The target is the MxaD protein from Methylobacillus.

Target sequence: MVSSGINVDKQLSVRESVVLEASASEVWATIGLFGDMAWHPALASTEIVHGEEGQPGAMRVLTLKGGGTIHETLTAWDGQEMTLSYSITESVLPVSDYSATLSIQRDGSRSRVLWVSQFNRKPPSDDQAAIEAITGVFQSGLAQLKAVFR

Starting nanobody, numbered sequentially rather than by an antibody scheme: QVQLQESGGGLVQAGGSLRLSCAASGRSIILYGIGWFRQAPGKEREFVATINGLTGITYYTDSVKGRFTISRDNAKNTVYLQMNSLKPDDTAVYYCAAIDFLSGDYDDPDAYDYWGQGTQVTVSS

This is the structural model for those sequences.
Amino acid sequence: MVSSGINVDKQLSVRESVVLEASASEVWATIGLFGDMAWHPALASTEIVHGEEGQPGAMRVLTLKGGGTIHETLTAWDGQEMTLSYSITESVLPVSDYSATLSIQRDGSRSRVLWVSQFNRKPPSDDQAAIEAITGVFQSGLAQLKAVFR
Amino acid sequence: QVQLQESGGGLVQAGGSLRLSCAASGRSIILYGIGWFRQAPGKEREFVATINGLTGITYYTDSVKGRFTISRDNAKNTVYLQMNSLKPDDTAVYYCAAIDFLSGDYDDPDAYDYWGQGTQVTVSS
Repeated sequence: MVSSGINVDKQLSVRESVVLEASASEVWATIGLFGDMAWHPALASTEIVHGEEGQPGAMRVLTLKGGGTIHETLTAWDGQEMTLSYSITESVLPVSDYSATLSIQRDGSRSRVLWVSQFNRKPPSDDQAAIEAITGVFQSGLAQLKAVFR
Repeated sequence: QVQLQESGGGLVQAGGSLRLSCAASGRSIILYGIGWFRQAPGKEREFVATINGLTGITYYTDSVKGRFTISRDNAKNTVYLQMNSLKPDDTAVYYCAAIDFLSGDYDDPDAYDYWGQGTQVTVSS
């Protein structure tokens, strides 16, 4: 059973998308690996520290080039629908109660990548700063995918 | 777009202290790495120190470690450079600058998108 994040009142959301000049299966081969986020330009490293690739309950540690770490748990993974969902368990990012889904929709011979999150701010940051931090993470990653799959 | 304004420069005797301020407006400093760079006459601009506005993680060039401390006050949207045990070699125009908080290029002046106008620090012997 895939768990949704309905237990916690999450007041903030960020939604970003990009259209890529590549097939959905080609893009999924790059972004569908929970243990490998080398495609994201802000990350110095990605490591699964518990569990197995593609299995809900797996945990990864992301190390940011700008400093600090993000610890995440895979909550859902579906290779046929080309979707994965995850939550943050510990992070330097100014967010709490964070969950997100990264998915690909076919768009003819192209692909639409959709990245959606729901969360609350983490004090002392305000709501706008939390939204802008997550927006920056999503936009920088999607811009890199656009450059690679052009 | 963030705007940056330095203050706190001046003339000080060797061994003395100064505190520089970098006041930011337009955007929150948590979205940036805020760095201090300095340029002496006839020399290239050099990295001094940086603080990541989000994480609070700091880096210093070797020649200032133990003497300079960079800090932030998110409520005032301001970064400070406390400069102790000043030497004549610290004489320069000091600039604050902002780079995206996700970037690892904290010591490369060409990676910084936003710059203040500079404040002069002069250390007399």

All structures and binding changes here are computational predictions, unconfirmed by measurement.

## D110G

Is the D110G variant predicted to be a stronger binder?

Result: No, it is expected to bind about as well. Neither Asp110 in the binder's CDR3 loop nor its replacement keeps contact with the target, which may be why the charge is dispensable. The starting design remains the running best.

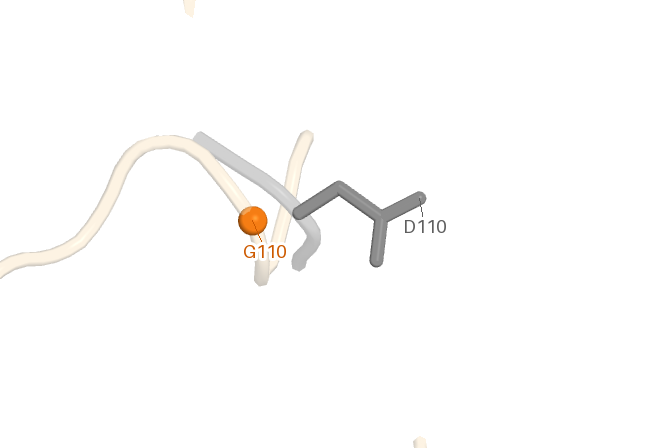
D110G, with the old side chain gray and the new one orange; target residues, in close-ups that include them, are blue. Only one of the repeated predictions is pictured each time, with dashes for its possible hydrogen bonds; the text follows the consensus of the predictions, so the two can differ.

## I29L

Is I29L harmful or helpful to the modelled complex?

Result: Harmful, by prediction. Neither side chain at this CDR1 position holds a target contact, but the binder's Leu31 loses its packing against target Ala133. Moving the side chain's branch point may shift the loop.

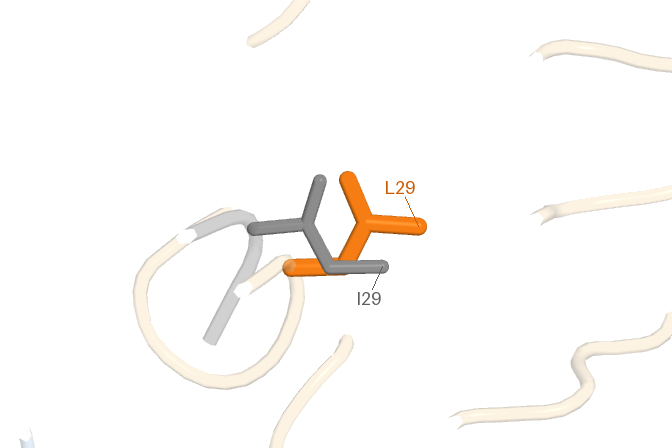
The I29L replacement in the binder.

## S103R+A111N

How is predicted binding affected by S103R+A111N?

Result: It isn't, really. In CDR3, Arg103 only grazes target Lys65 and Gly66, as Ser103 does, and position 111 stays out of the interface. Neither replacement is kept.

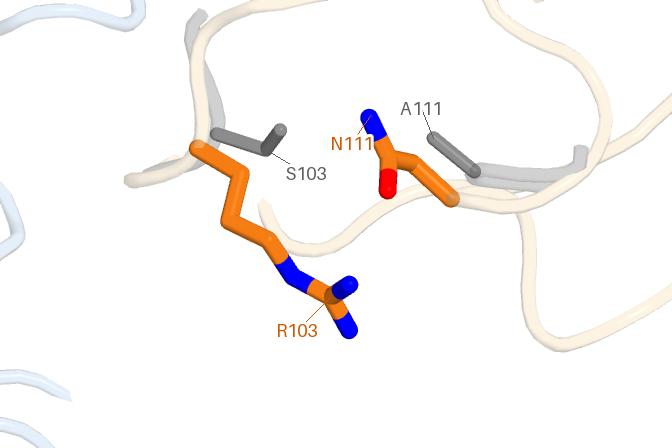
The binder's S103R+A111N replacements.

## Y32F

True or false: Y32F strengthens predicted binding.

Result: False; computed binding is essentially unchanged. Neither ring at this CDR1 position steadily engages the target, so the lost hydroxyl probably contributes little.

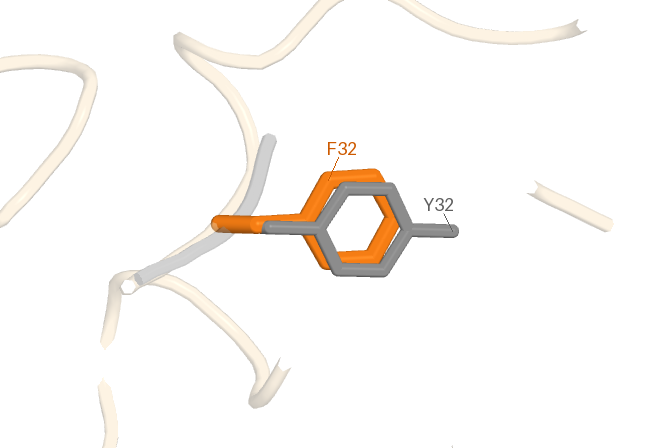
A close view of Y32F.

## I30F+I57K

Is I30F+I57K predicted to be a stronger binder?

Result: No, it is modelled as much weaker. In the running best, CDR1's Ile30 rests against target Pro94 and Ala129, and CDR2's Ile57 against target Gly67. The variant cannot be reliably placed on the target. The bulkier ring, the new charge or both could be responsible.

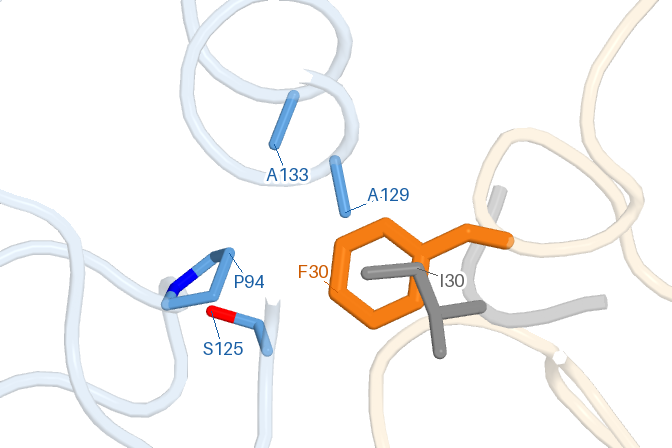
I30F with target Pro94, Ser125, Ala129 and Ala133.

## L102H

Does L102H harm or help the complex?

Result: It is predicted to do severe harm. Leu102 in CDR3 nestles against target Ala42 and Val137, while its backbone hydrogen-bonds to that of target Gly66. With histidine, the binder's position becomes uncertain. A flat, polar ring likely suits this aliphatic patch poorly.

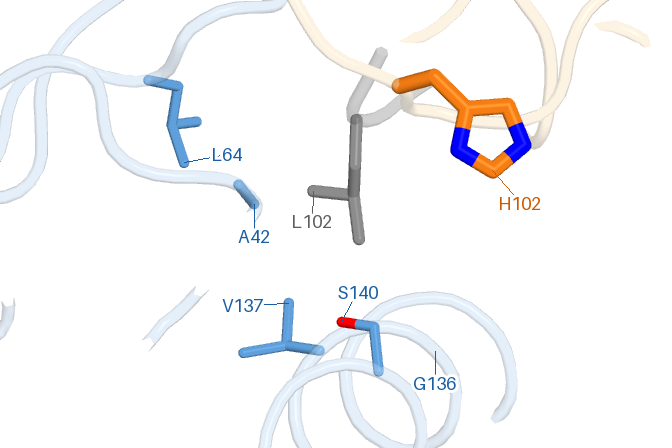
L102H overlaid on the earlier design's pose, with target Ala42, Leu64 and Val137.

## F101D

How does F101D affect binding?

Result: Very negatively, in the prediction. CDR3's Phe101 covers target Leu93 and Ala133, whereas the aspartate variant finds no convincing fit. The replacement probably removes hydrophobic packing and adds a charge that is costly to bury.

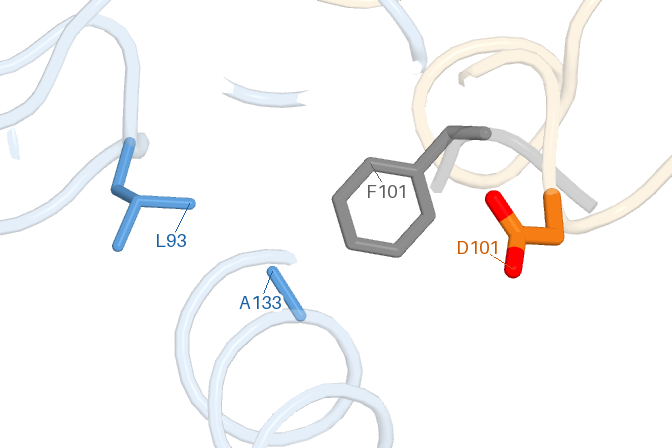
F101D overlaid on the earlier design's pose, with target Leu93 and Ala133.

## F101W+G104E

True or false: F101W+G104E strengthens predicted binding.

Result: False; computed binding gets far weaker. Before the change, the binder's Phe101 meets target Leu93 and Ala133, and its Gly104 skims target Lys65 and Gly66. Afterwards, no dependable arrangement emerges. Tryptophan may be too large, or glutamate may disturb a loop shape that needs glycine; this variant cannot separate the two.

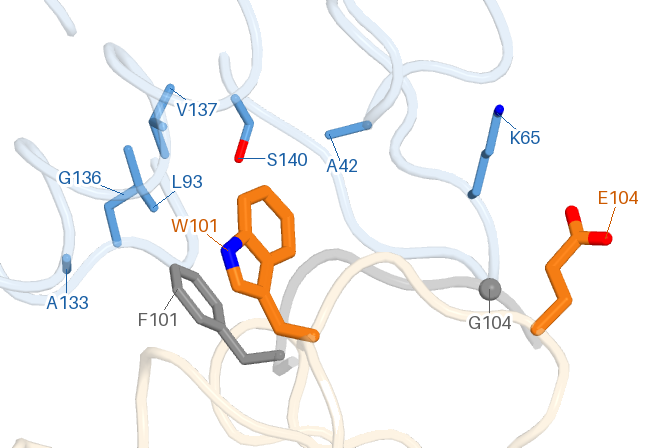
F101W+G104E with target residues including Lys65, Leu93, Ala133 and Val137.

## S103G

Is the S103G variant expected to bind more strongly?

Result: No, it is predicted to bind far more weakly. The binder's Ser103 only brushes target Lys65 and Gly66, yet with glycine the whole placement is in doubt. Those light contacts don't explain the loss. Since arginine is tolerated here, glycine may make CDR3 too flexible.

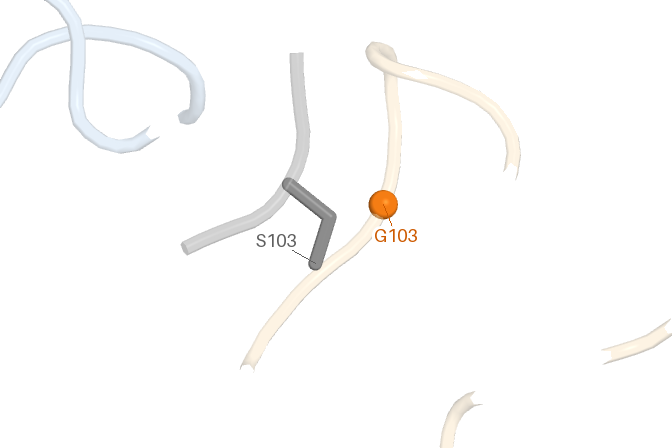
S103G laid onto the earlier design's pose.

## I30T

Is I30T harmful or helpful to the complex?

Result: Harmful, according to the prediction. The binder's Ile30 lies against target Pro94 and Ala129, while the threonine variant has no trustworthy placement. Threonine is similarly branched but smaller and more polar, probably a poorer match for these nonpolar neighbours. The starting design is still the running best.

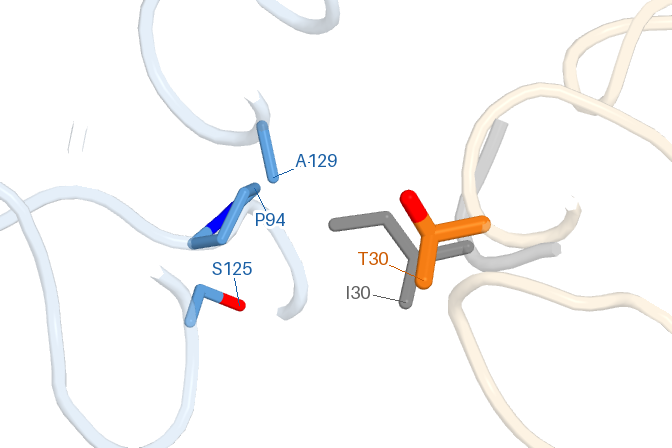
I30T with target Pro94, Ser125 and Ala129.

## G53A+T55V

How is predicted binding affected by G53A+T55V?

Result: Positively, and this variant becomes the running best. In CDR2, position 53 has no lasting target contact before or after, and Val55 leans on target Val92 just as Thr55 does. The binder's Leu54 loses its contact with target Leu93. Trading a hydroxyl for a methyl may suit Val92, and alanine may stiffen the loop, but neither replacement can be credited alone.

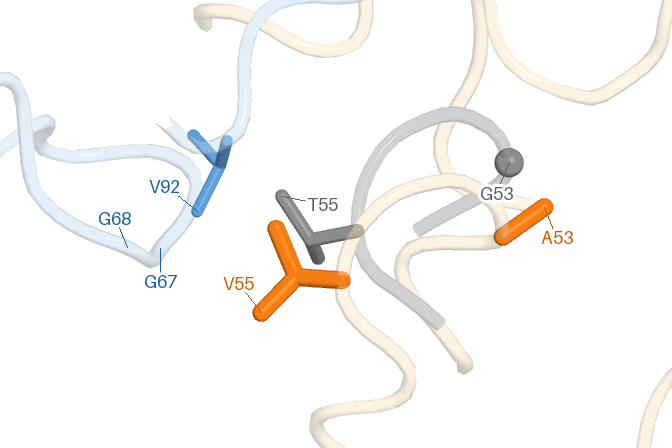
G53A+T55V with target Gly67, Gly68 and Val92.

## L54F+I57W

True or false: adding L54F+I57W strengthens predicted binding.

Result: False; modelled binding weakens sharply. In the running best's CDR2, Leu54 sits against target Val92, and Ile57 lightly touches target Gly67 and Gly68. With both aromatics, the binding geometry is unresolved. Either ring, or both, may crowd this surface.

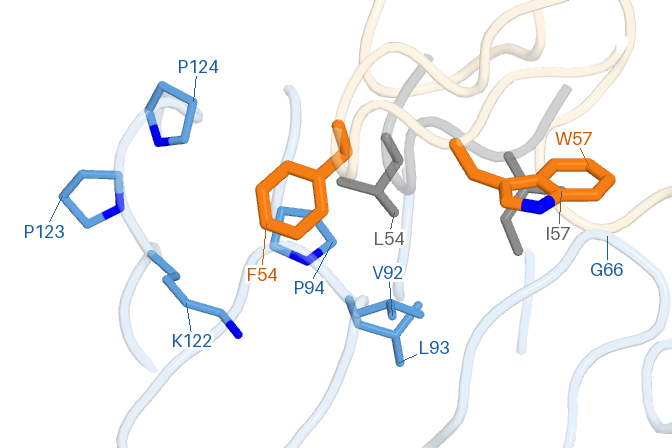
L54F+I57W with target residues including Gly66, Val92, Leu93 and Pro94.

## N52D+L102H

Is N52D+L102H predicted to be a stronger binder?

Result: No, it is computed to be far weaker. CDR2's Asn52 hydrogen-bonds to the backbone of target Gly66, and CDR3's Leu102 contacts target Ala42, Gly66 and Val137. The variant has no reliable fit. Aspartate lacks asparagine's hydrogen-bond donor, but L102H is already very damaging alone in the starting design, so the effect of N52D is unknown.

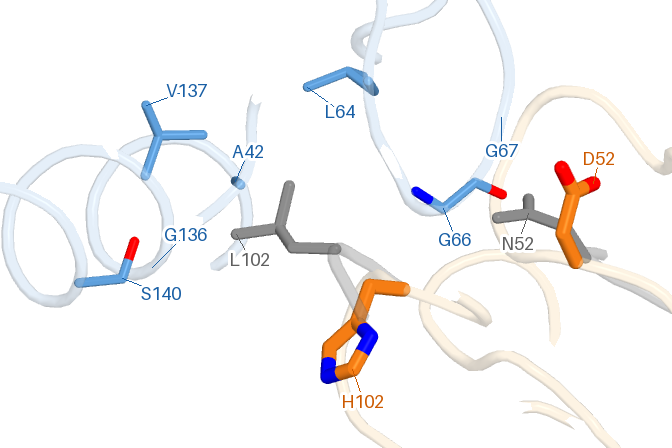
N52D+L102H overlaid on the earlier design's pose, with target Ala42, Gly66, Gly67 and Val137.

## L102K

Does L102K harm or help the complex?

Result: It is expected to be very harmful. The binder's Leu102 fits against target Ala42 and Val137, but lysine leaves the complex poorly defined. Together with the histidine result, this suggests the patch favors a nonpolar partner.

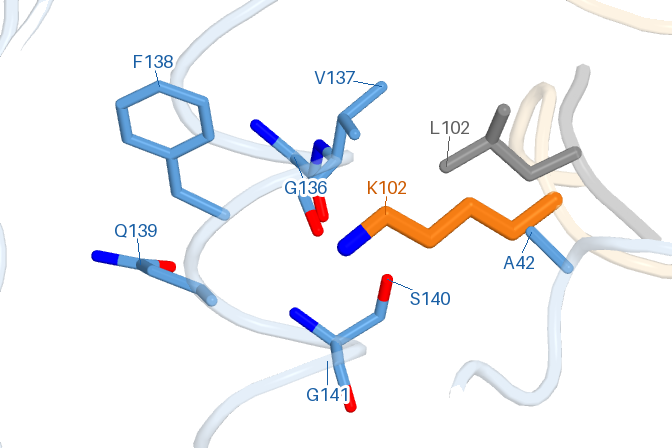
L102K overlaid on the earlier design's pose, with target Ala42, Gly136, Val137 and Ser140.

## V55N

How does V55N affect predicted binding?

Result: Negatively. The binder's Asn55 keeps valine's contact with target Val92 and adds a hydrogen bond to the backbone of target Gly67, while the binder's Arg27 gains contact with target Glu132. These gains don't explain the decline. Stripping water from the amide may cost more than the new bond repays. Val55 stays.

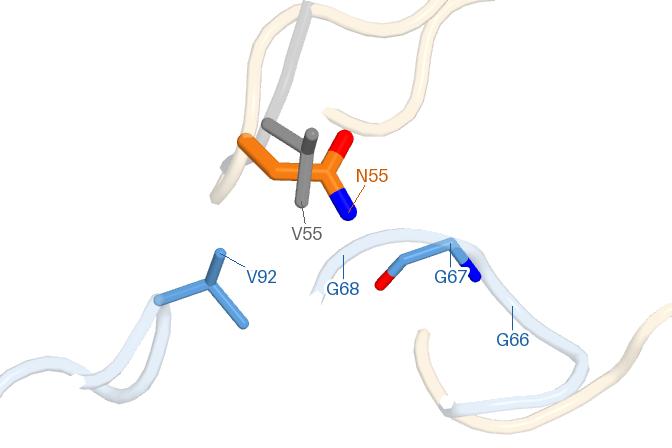
V55N with target Gly66, Gly67, Gly68 and Val92.

## D100S

True or false: D100S strengthens predicted binding.

Result: True, computed binding improves, and the replacement joins the running best. Neither Asp100 nor Ser100 in CDR3 has a steady partner on the target, but the binder's Leu31 gains packing against target Pro94 and Ala129. The effect looks indirect: a smaller, neutral residue may let the loops settle closer.

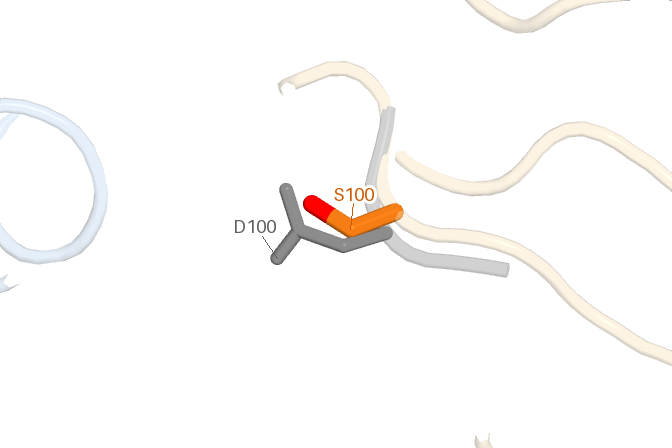
A close view of D100S.

## What MxaD wants from a binder

The best design overall carries G53A+T55V+D100S. It is predicted to bind far better than the start, with a confidently modelled interface.

Final sequence: QVQLQESGGGLVQAGGSLRLSCAASGRSIILYGIGWFRQAPGKEREFVATINALVGITYYTDSVKGRFTISRDNAKNTVYLQMNSLKPDDTAVYYCAAISFLSGDYDDPDAYDYWGQGTQVTVSS

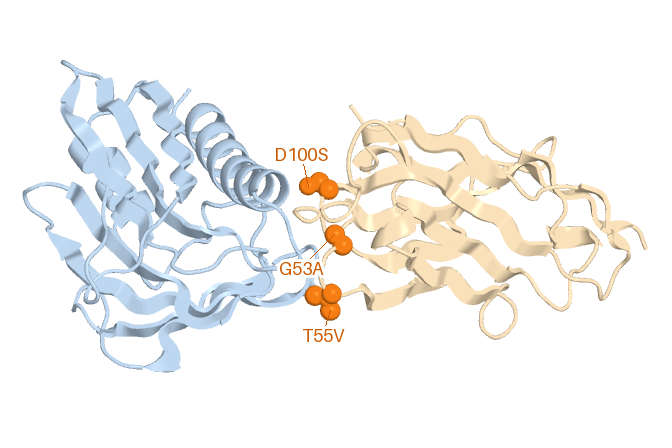
The final complex, with the target pale blue, the binder pale orange and side chains that differ from the start as orange spheres.

The predictions favor a closely fitted, mostly hydrophobic interface. In CDR3, Phe101 covers target Leu93, Ala133 and Val137, while Leu102 meets target Ala42, Gly136 and Val137. In CDR2, aliphatic Leu54 and Val55 share target Val92. In CDR1, Leu31 spans target Pro94, Ala129, Glu132 and Ala133. Polar links complete the fit: the binder's Asn52 hydrogen-bonds to the backbone of target Gly66, and its Arg27 forms a salt bridge with target Glu132.

Around those contacts, the predictions favor keeping the binder's Ile29 and Ile30, pairing Ala53 with Val55, and using serine over aspartate at 100. They disfavor glycine at 103 and the polar or charged replacements tried at 30, 55, 101 and 102, even when one adds a hydrogen bond. Larger aromatics at 30, 54, 57 and 101 also look risky, though each appears only alongside another replacement.